Client: The target is a replication factor-A protein 1 N-terminal domain-containing protein from fabids: MPVHLTPNAISAIVAGDVNSKPLVQVLDIKLIGNAQERYSLLISDAVSAEQAMLATQLNDIVKTGRVKKGSVIQLIDYVCSPIKNRKFVLSLVLH

My starting binder is a nanobody: EVQLVESGGGVVQPGGSLRLSCVASRIDVSRYITAWYRQTPGNQRDWLATILISGTTEYADSVKGRFTVSRDNAKNTVYLQMNSLRPEDTALYYCRDLNRDYWGQGTLVTVSS

Co-folded model of the target and the binder:
């Protein structure tokens, strides 16, 4: 069965939607941070792509390979600040 | 450098069909997500369709059933088949690599009555 994404999910989240549980695809994963392991995911809803920070309690999903480049994940708990720096943090996902 | 080149635009009557091509260089279209957009004067670029790495496709409601995105890996090309064209489909059409955020230069489609 084909796995579909949730188009326009990113724009909805940026506009303040925190209740949806959209399907997005991981396009890239980068290890960032100097003192503490931290992962940034490039995620896409098929319409656009956005960088999101992975909450550190989720690091193991990347380290164990359960989420990798190409994975489709469902965003369950997340926050996106509406201010200039627009911090998009993923706190719970299904994979 | 990654380069995307759109082609296949032109003038067509309402109800007609066109196939647009997006030829990629320096990237393998089978490993990246390619999307199509269009832009009319004075407006933002509107998303139309996307083909995922898996080959699964997503469509905007405005074109679903009329437009089909496909990929030919051997030619490193993504296509947009546009059927049942309407005057409101007149626009500059772009392909985009969502992974690296590269855009093509666009190809013009004019649907005139």

Where does it sit?

Consultant: The modelled site spans the target's N-terminal stretch from P2 to P7, the loop from A46 to S48, strand residues including Q25 and L27, and nearby K69 and G70. Numbering runs sequentially along each chain, without an antibody scheme. All structures and binding effects here are computed, not measured.

Client: Would T56E, in CDR2, make a stronger or a weaker candidate?

Consultant: Weaker, by prediction. Threonine rests against target P2 and H4; glutamate keeps P2, loses H4 and hydrogen-bonds to V3's backbone. Another negative charge near binder E58 may be unwelcome. The start remains the parent, the design each candidate is built on and compared with.

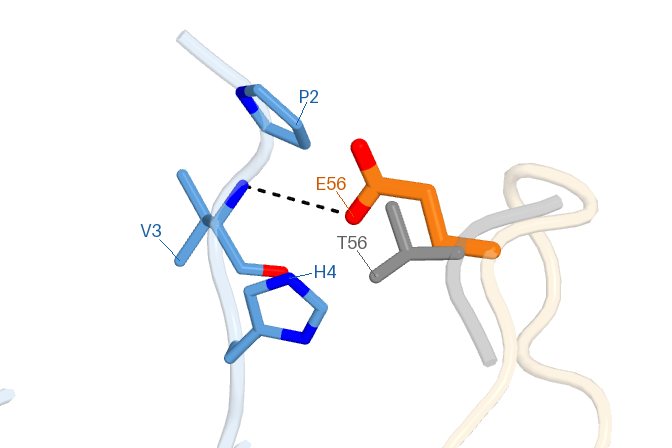
T56E beside P2, V3 and H4, with the old side chain gray, the new one orange and target residues blue. Only one of the repeated predictions is pictured each time, with dashes for its possible hydrogen bonds; the text follows the consensus of the predictions, so the two can differ.

Client: How would L52I in CDR2 with R96H in CDR3 change the interaction?

Consultant: It is predicted to weaken greatly. In the parent, L52 meets target L5 and R96 grazes V47 and S48. The candidate has no reliable placement, and either edit could be responsible.

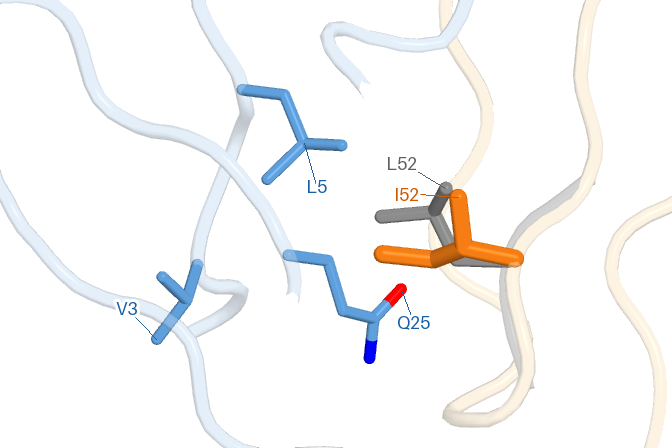
L52I overlaid on the parent's pose, near target V3, L5 and Q25.

Client: Does A35L, in CDR1, hurt binding?

Consultant: Yes, predicted binding suffers badly. Alanine just brushes target A46, and with leucine no convincing pose emerges. There is probably no room for the larger side chain.

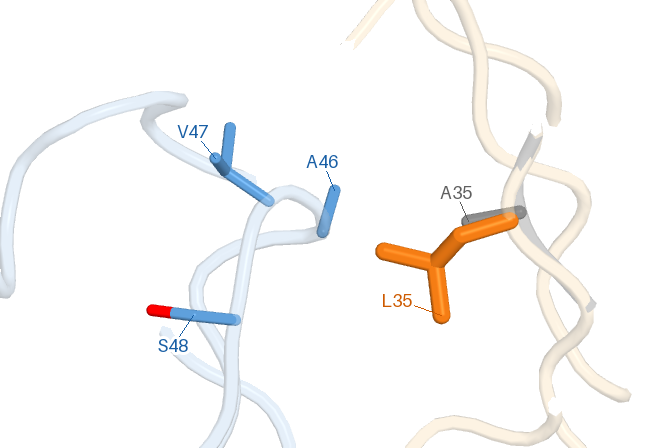
A35L overlaid on the parent's pose, near target A46, V47 and S48.

Client: I'm planning Y32D in CDR1. What happens?

Consultant: Predicted binding increases. Tyrosine has no lasting target contact, whereas aspartate forms a salt bridge with target K69, a plausible source of the gain. Binder I53 also settles against Q25. This becomes the parent.

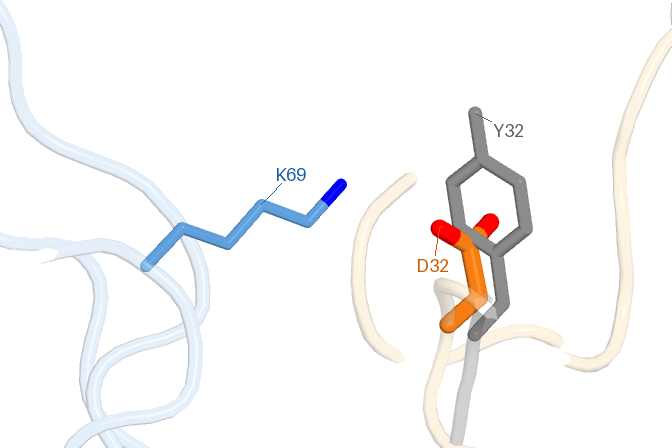
Y32D with target K69.

Client: Is a candidate with T50S and T56L, both in CDR2, stronger or weaker?

Consultant: Stronger, the prediction suggests. Serine keeps threonine's contact with target A46 and the hydrogen bond to its backbone. Leucine adds V3 to P2 and H4, plausibly through its greater nonpolar reach. Binder D32 loses its salt bridge, but R31 also moves away from like-charged K69. Both edits carry forward, their separate contributions unknown.

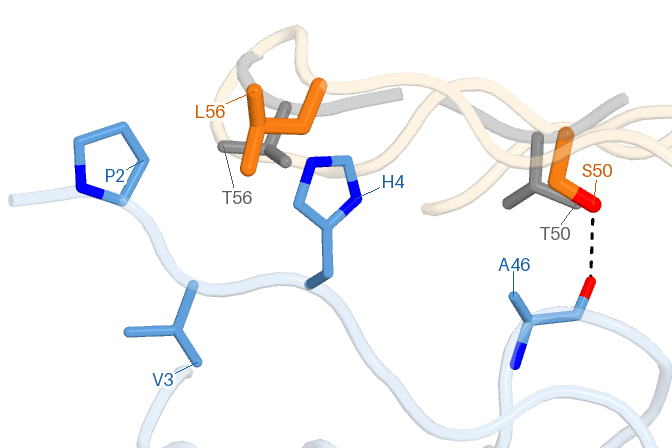
T50S and T56L with target P2, V3, H4 and A46.

Client: What would L56S with R96I do to the interaction?

Consultant: They should weaken it, by prediction. Serine hydrogen-bonds to target V3's backbone but gives up P2 and H4, while isoleucine loses arginine's light touch on V47 and S48. Binder E58 also stops nestling against H4. The parent stays.

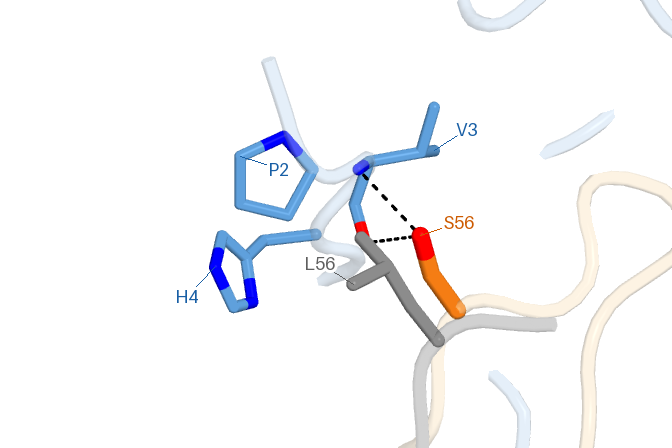
L56S with target P2, V3 and H4.

Client: Does L52I hurt when paired with N99G in CDR3?

Consultant: No, the pair is predicted to help. Isoleucine keeps the contact with target L5. Where asparagine leans on L27, glycine only skims L27 and L42. Binder I33 gains A46, and I53's backbone hydrogen-bonds to Q25, so removing a polar side chain may let the binder seat better. This is the new parent, which also casts suspicion on R96H in the earlier pairing.

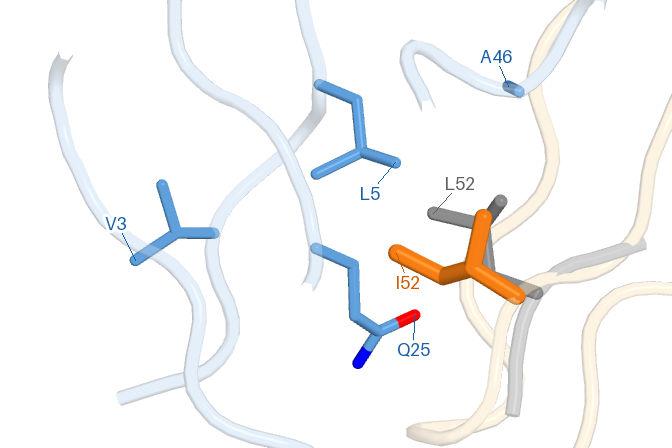
L52I with target V3, L5, Q25 and A46.

Client: Suppose I introduce I53L and L56I in CDR2.

Consultant: Predicted binding stays put. L53 preserves both the contact and the backbone hydrogen bond with target Q25. I56 holds P2 and H4 but loses V3, and binder I33 leaves Q25. These similar nonpolar shapes seem tolerated, but neither is kept.

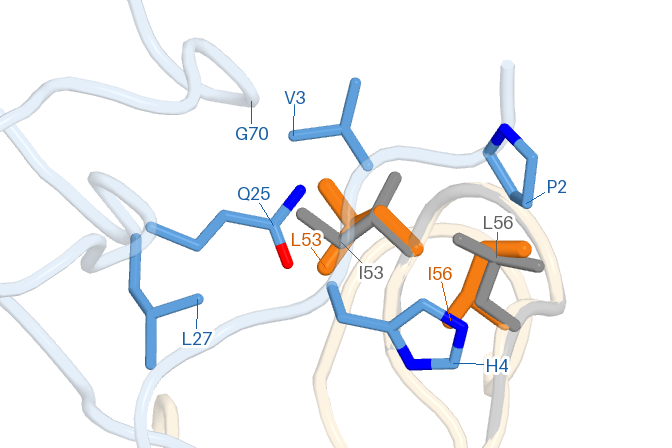
I53L and L56I with target P2, V3, H4, Q25, L27 and G70.

Client: Would L98T, in CDR3, be stronger or weaker?

Consultant: Weaker, as modelled. Leucine sits snugly against target A46 and S48; the shorter, more polar threonine makes only glancing contacts. Binder R96 gains a hydrogen bond to V47's backbone, but W47 loses its own to A46. Leucine's bulk probably helps seat this loop.

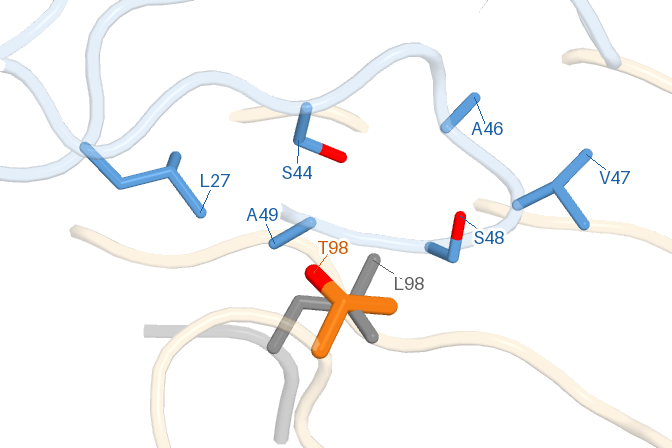
L98T with target L27, S44 and A46 through A49.

Client: How would L56S alone change things?

Consultant: It likely wouldn't change predicted binding. Serine trades leucine's contacts with target P2, V3 and H4 for a hydrogen bond to V3's backbone, apparently an even exchange. That points to R96I for the earlier loss, although the parent differs. L56 stays.

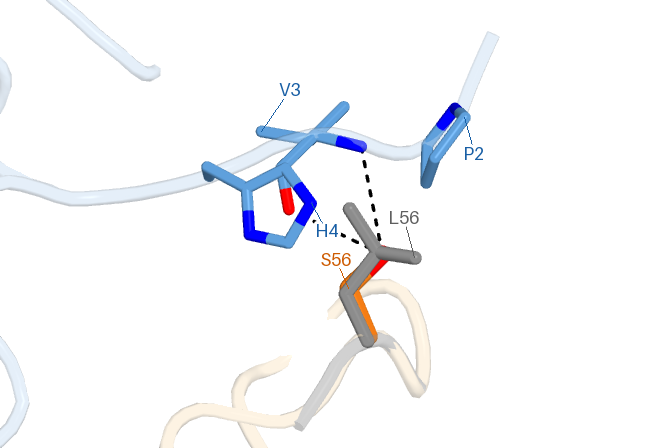
L56S with target P2, V3 and H4.

Client: Does I53M hurt?

Consultant: No, predicted binding is essentially unchanged. Methionine keeps both interactions with target Q25 and also reaches L27, K69 and G70. The extra contacts bring no evident gain, so I53 remains.

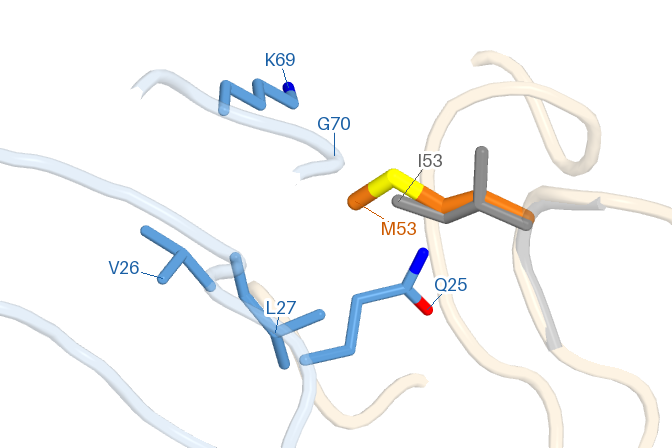
I53M with target Q25, V26, L27, K69 and G70.

Client: What happens if I combine I52S and I53L?

Consultant: Predicted binding falls sharply. Serine abandons target L5 to hydrogen-bond with Q25. L53 touches Q25, K69 and G70 but lacks the backbone hydrogen bond, and binder I33 loses Q25 and A46. Since I53L is tolerated in another pairing, losing nonpolar bulk at 52 is the likelier cause.

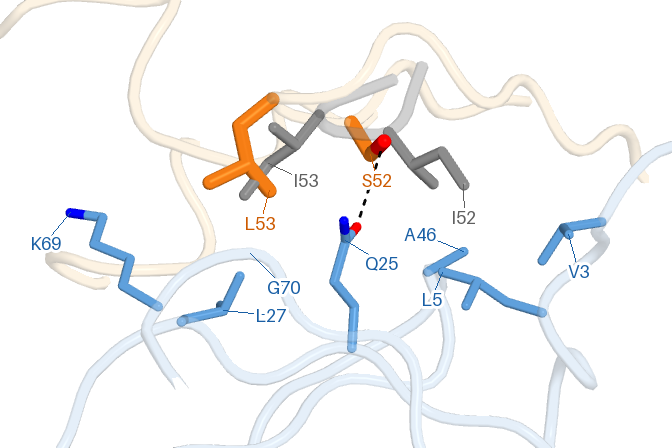
I52S and I53L with target V3, L5, Q25, L27, A46, K69 and G70.

Client: Is I53H a stronger or a weaker candidate?

Consultant: Weaker, it seems from the prediction. Histidine retains both interactions with target Q25 and adds G70, so the contacts don't explain the loss. A rigid, polar ring may suit this spot less than an aliphatic chain.

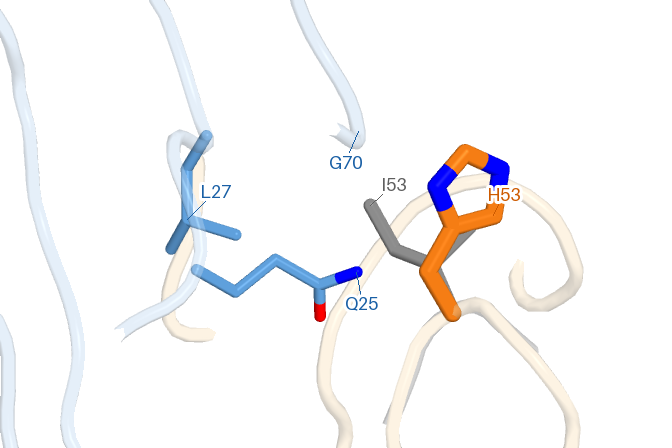
I53H with target Q25, L27 and G70.

Client: How would I33Y in CDR1 and E58F in CDR2 affect the interaction?

Consultant: The expected weakening is large, with no dependable pose. I33 fits against target Q25, L27 and A46, while E58 hydrogen-bonds to H4 and L5's backbone. Tyrosine may crowd its spot, and phenylalanine's side chain cannot make those bonds; their effects can't be separated.

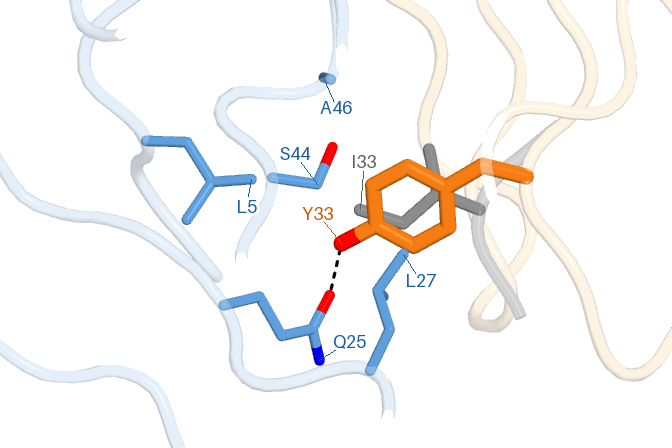
I33Y with target L5, Q25, L27, S44 and A46.

Client: Do S50T and G99R hurt?

Consultant: Yes, they hurt predicted binding. Threonine keeps serine's interactions with target A46. Arginine lies against L27 but brings positive charge near K69, and binder I33 and L98 both lose A46. Repulsion or added bulk could be shifting the fit.

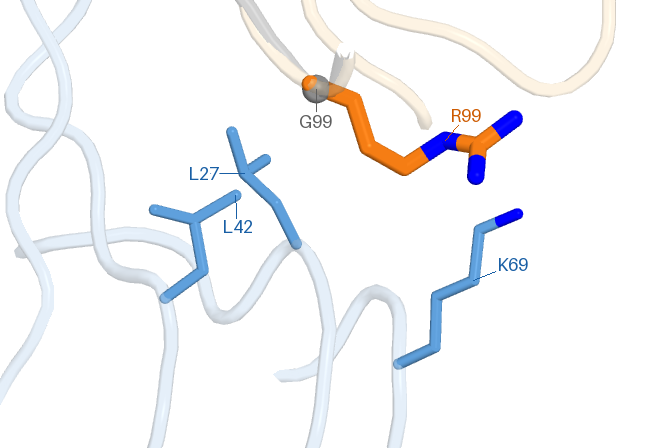
G99R with target L27, L42 and K69.

Client: I'm considering R96M with G99S. What happens to binding?

Consultant: The prediction drops steeply, and the binder finds no trustworthy position. The parent's R96 only skims target V47 and S48, and G99 only L27 and L42, so contacts explain little. Every candidate replacing R96 fares worse, hinting at a structural role, though each carries another edit.

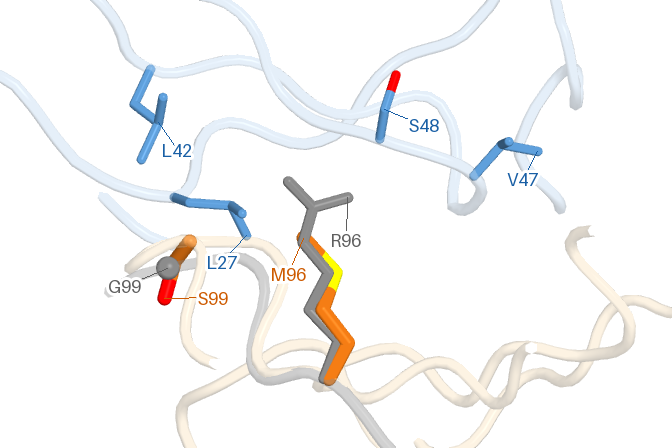
R96M and G99S overlaid on the parent's pose, near target L27, L42, V47 and S48.

Client: Would S50M be stronger or weaker?

Consultant: Much weaker, by prediction, with no credible docking. Serine, like threonine, offers a small hydroxyl-bearing side chain to target A46's backbone. Methionine lacks the hydroxyl and is probably too long.

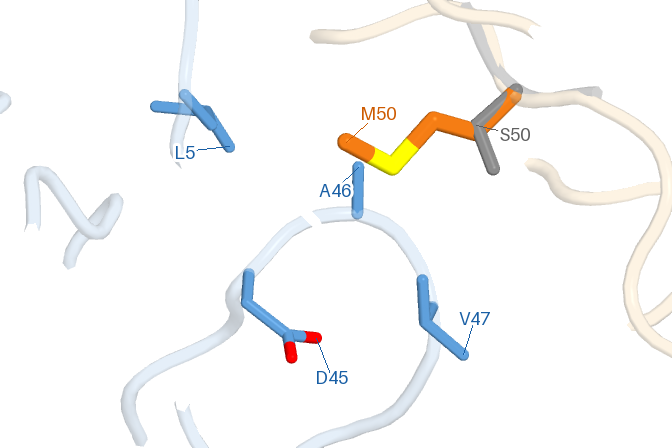
S50M overlaid on the parent's pose, near target L5, D45, A46 and V47.

Client: How would I33G with L98I change the interaction?

Consultant: It would weaken greatly, as computed. Glycine gives up target Q25, L27 and A46, while I98 keeps leucine's contacts with A46 and S48. Binder W47 also loses its hydrogen bond to A46. The gap at 33 is the likelier cause, though neither edit appears alone.

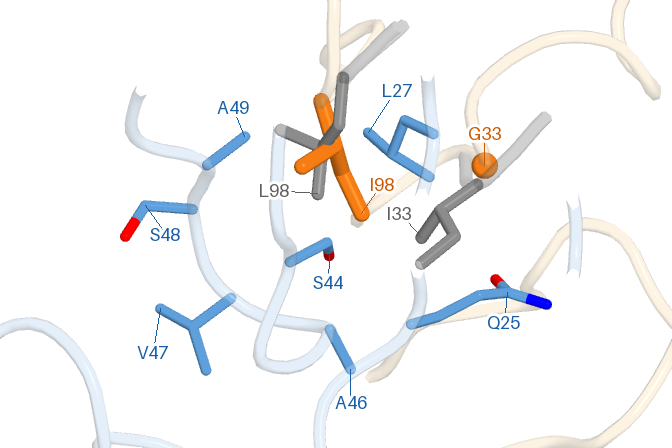
I33G and L98I with target Q25, L27, S44 and A46 through A49.

Client: Which design comes out best?

Consultant: The one carrying Y32D, T50S, L52I, T56L and N99G, predicted to bind far better than the start, with a confidently modelled interface: EVQLVESGGGVVQPGGSLRLSCVASRIDVSRDITAWYRQTPGNQRDWLASIIISGLTEYADSVKGRFTVSRDNAKNTVYLQMNSLRPEDTALYYCRDLGRDYWGQGTLVTVSS

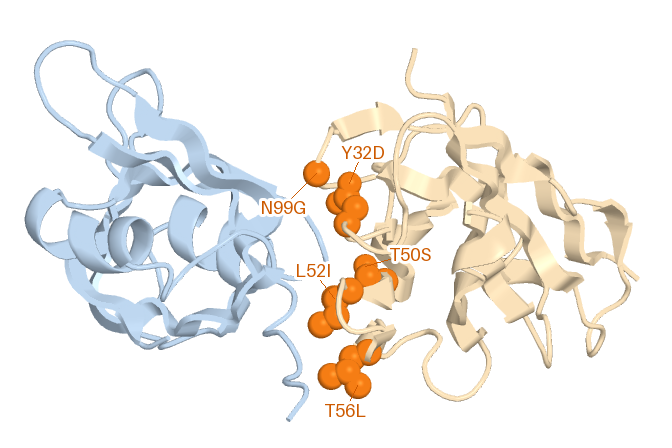
The final complex, target pale blue and binder pale orange, with side chains changed from the start as orange spheres.

Client: So what does this target want?

Consultant: The predictions favor a close fit around target A46 and V47, whose backbone takes hydrogen bonds from binder Y37, W47 and a small hydroxyl residue at 50. They favor aliphatic side chains at binder 33, 52, 53 and 98, covering target L5, Q25, L27 and A46, and retaining E58 for H4 and L5. Position 56 accepts leucine, isoleucine or serine, but glutamate is disfavored. Aspartate at 32 helps, though its salt bridge doesn't persist, and glycine at 99 belongs to a favorable pair.

They disfavor bulk at 35 or 50 and threonine or histidine at 98 and 53 respectively. From paired edits, they also caution against shrinking 33 or 52, replacing R96, or adding positive charge near target K69.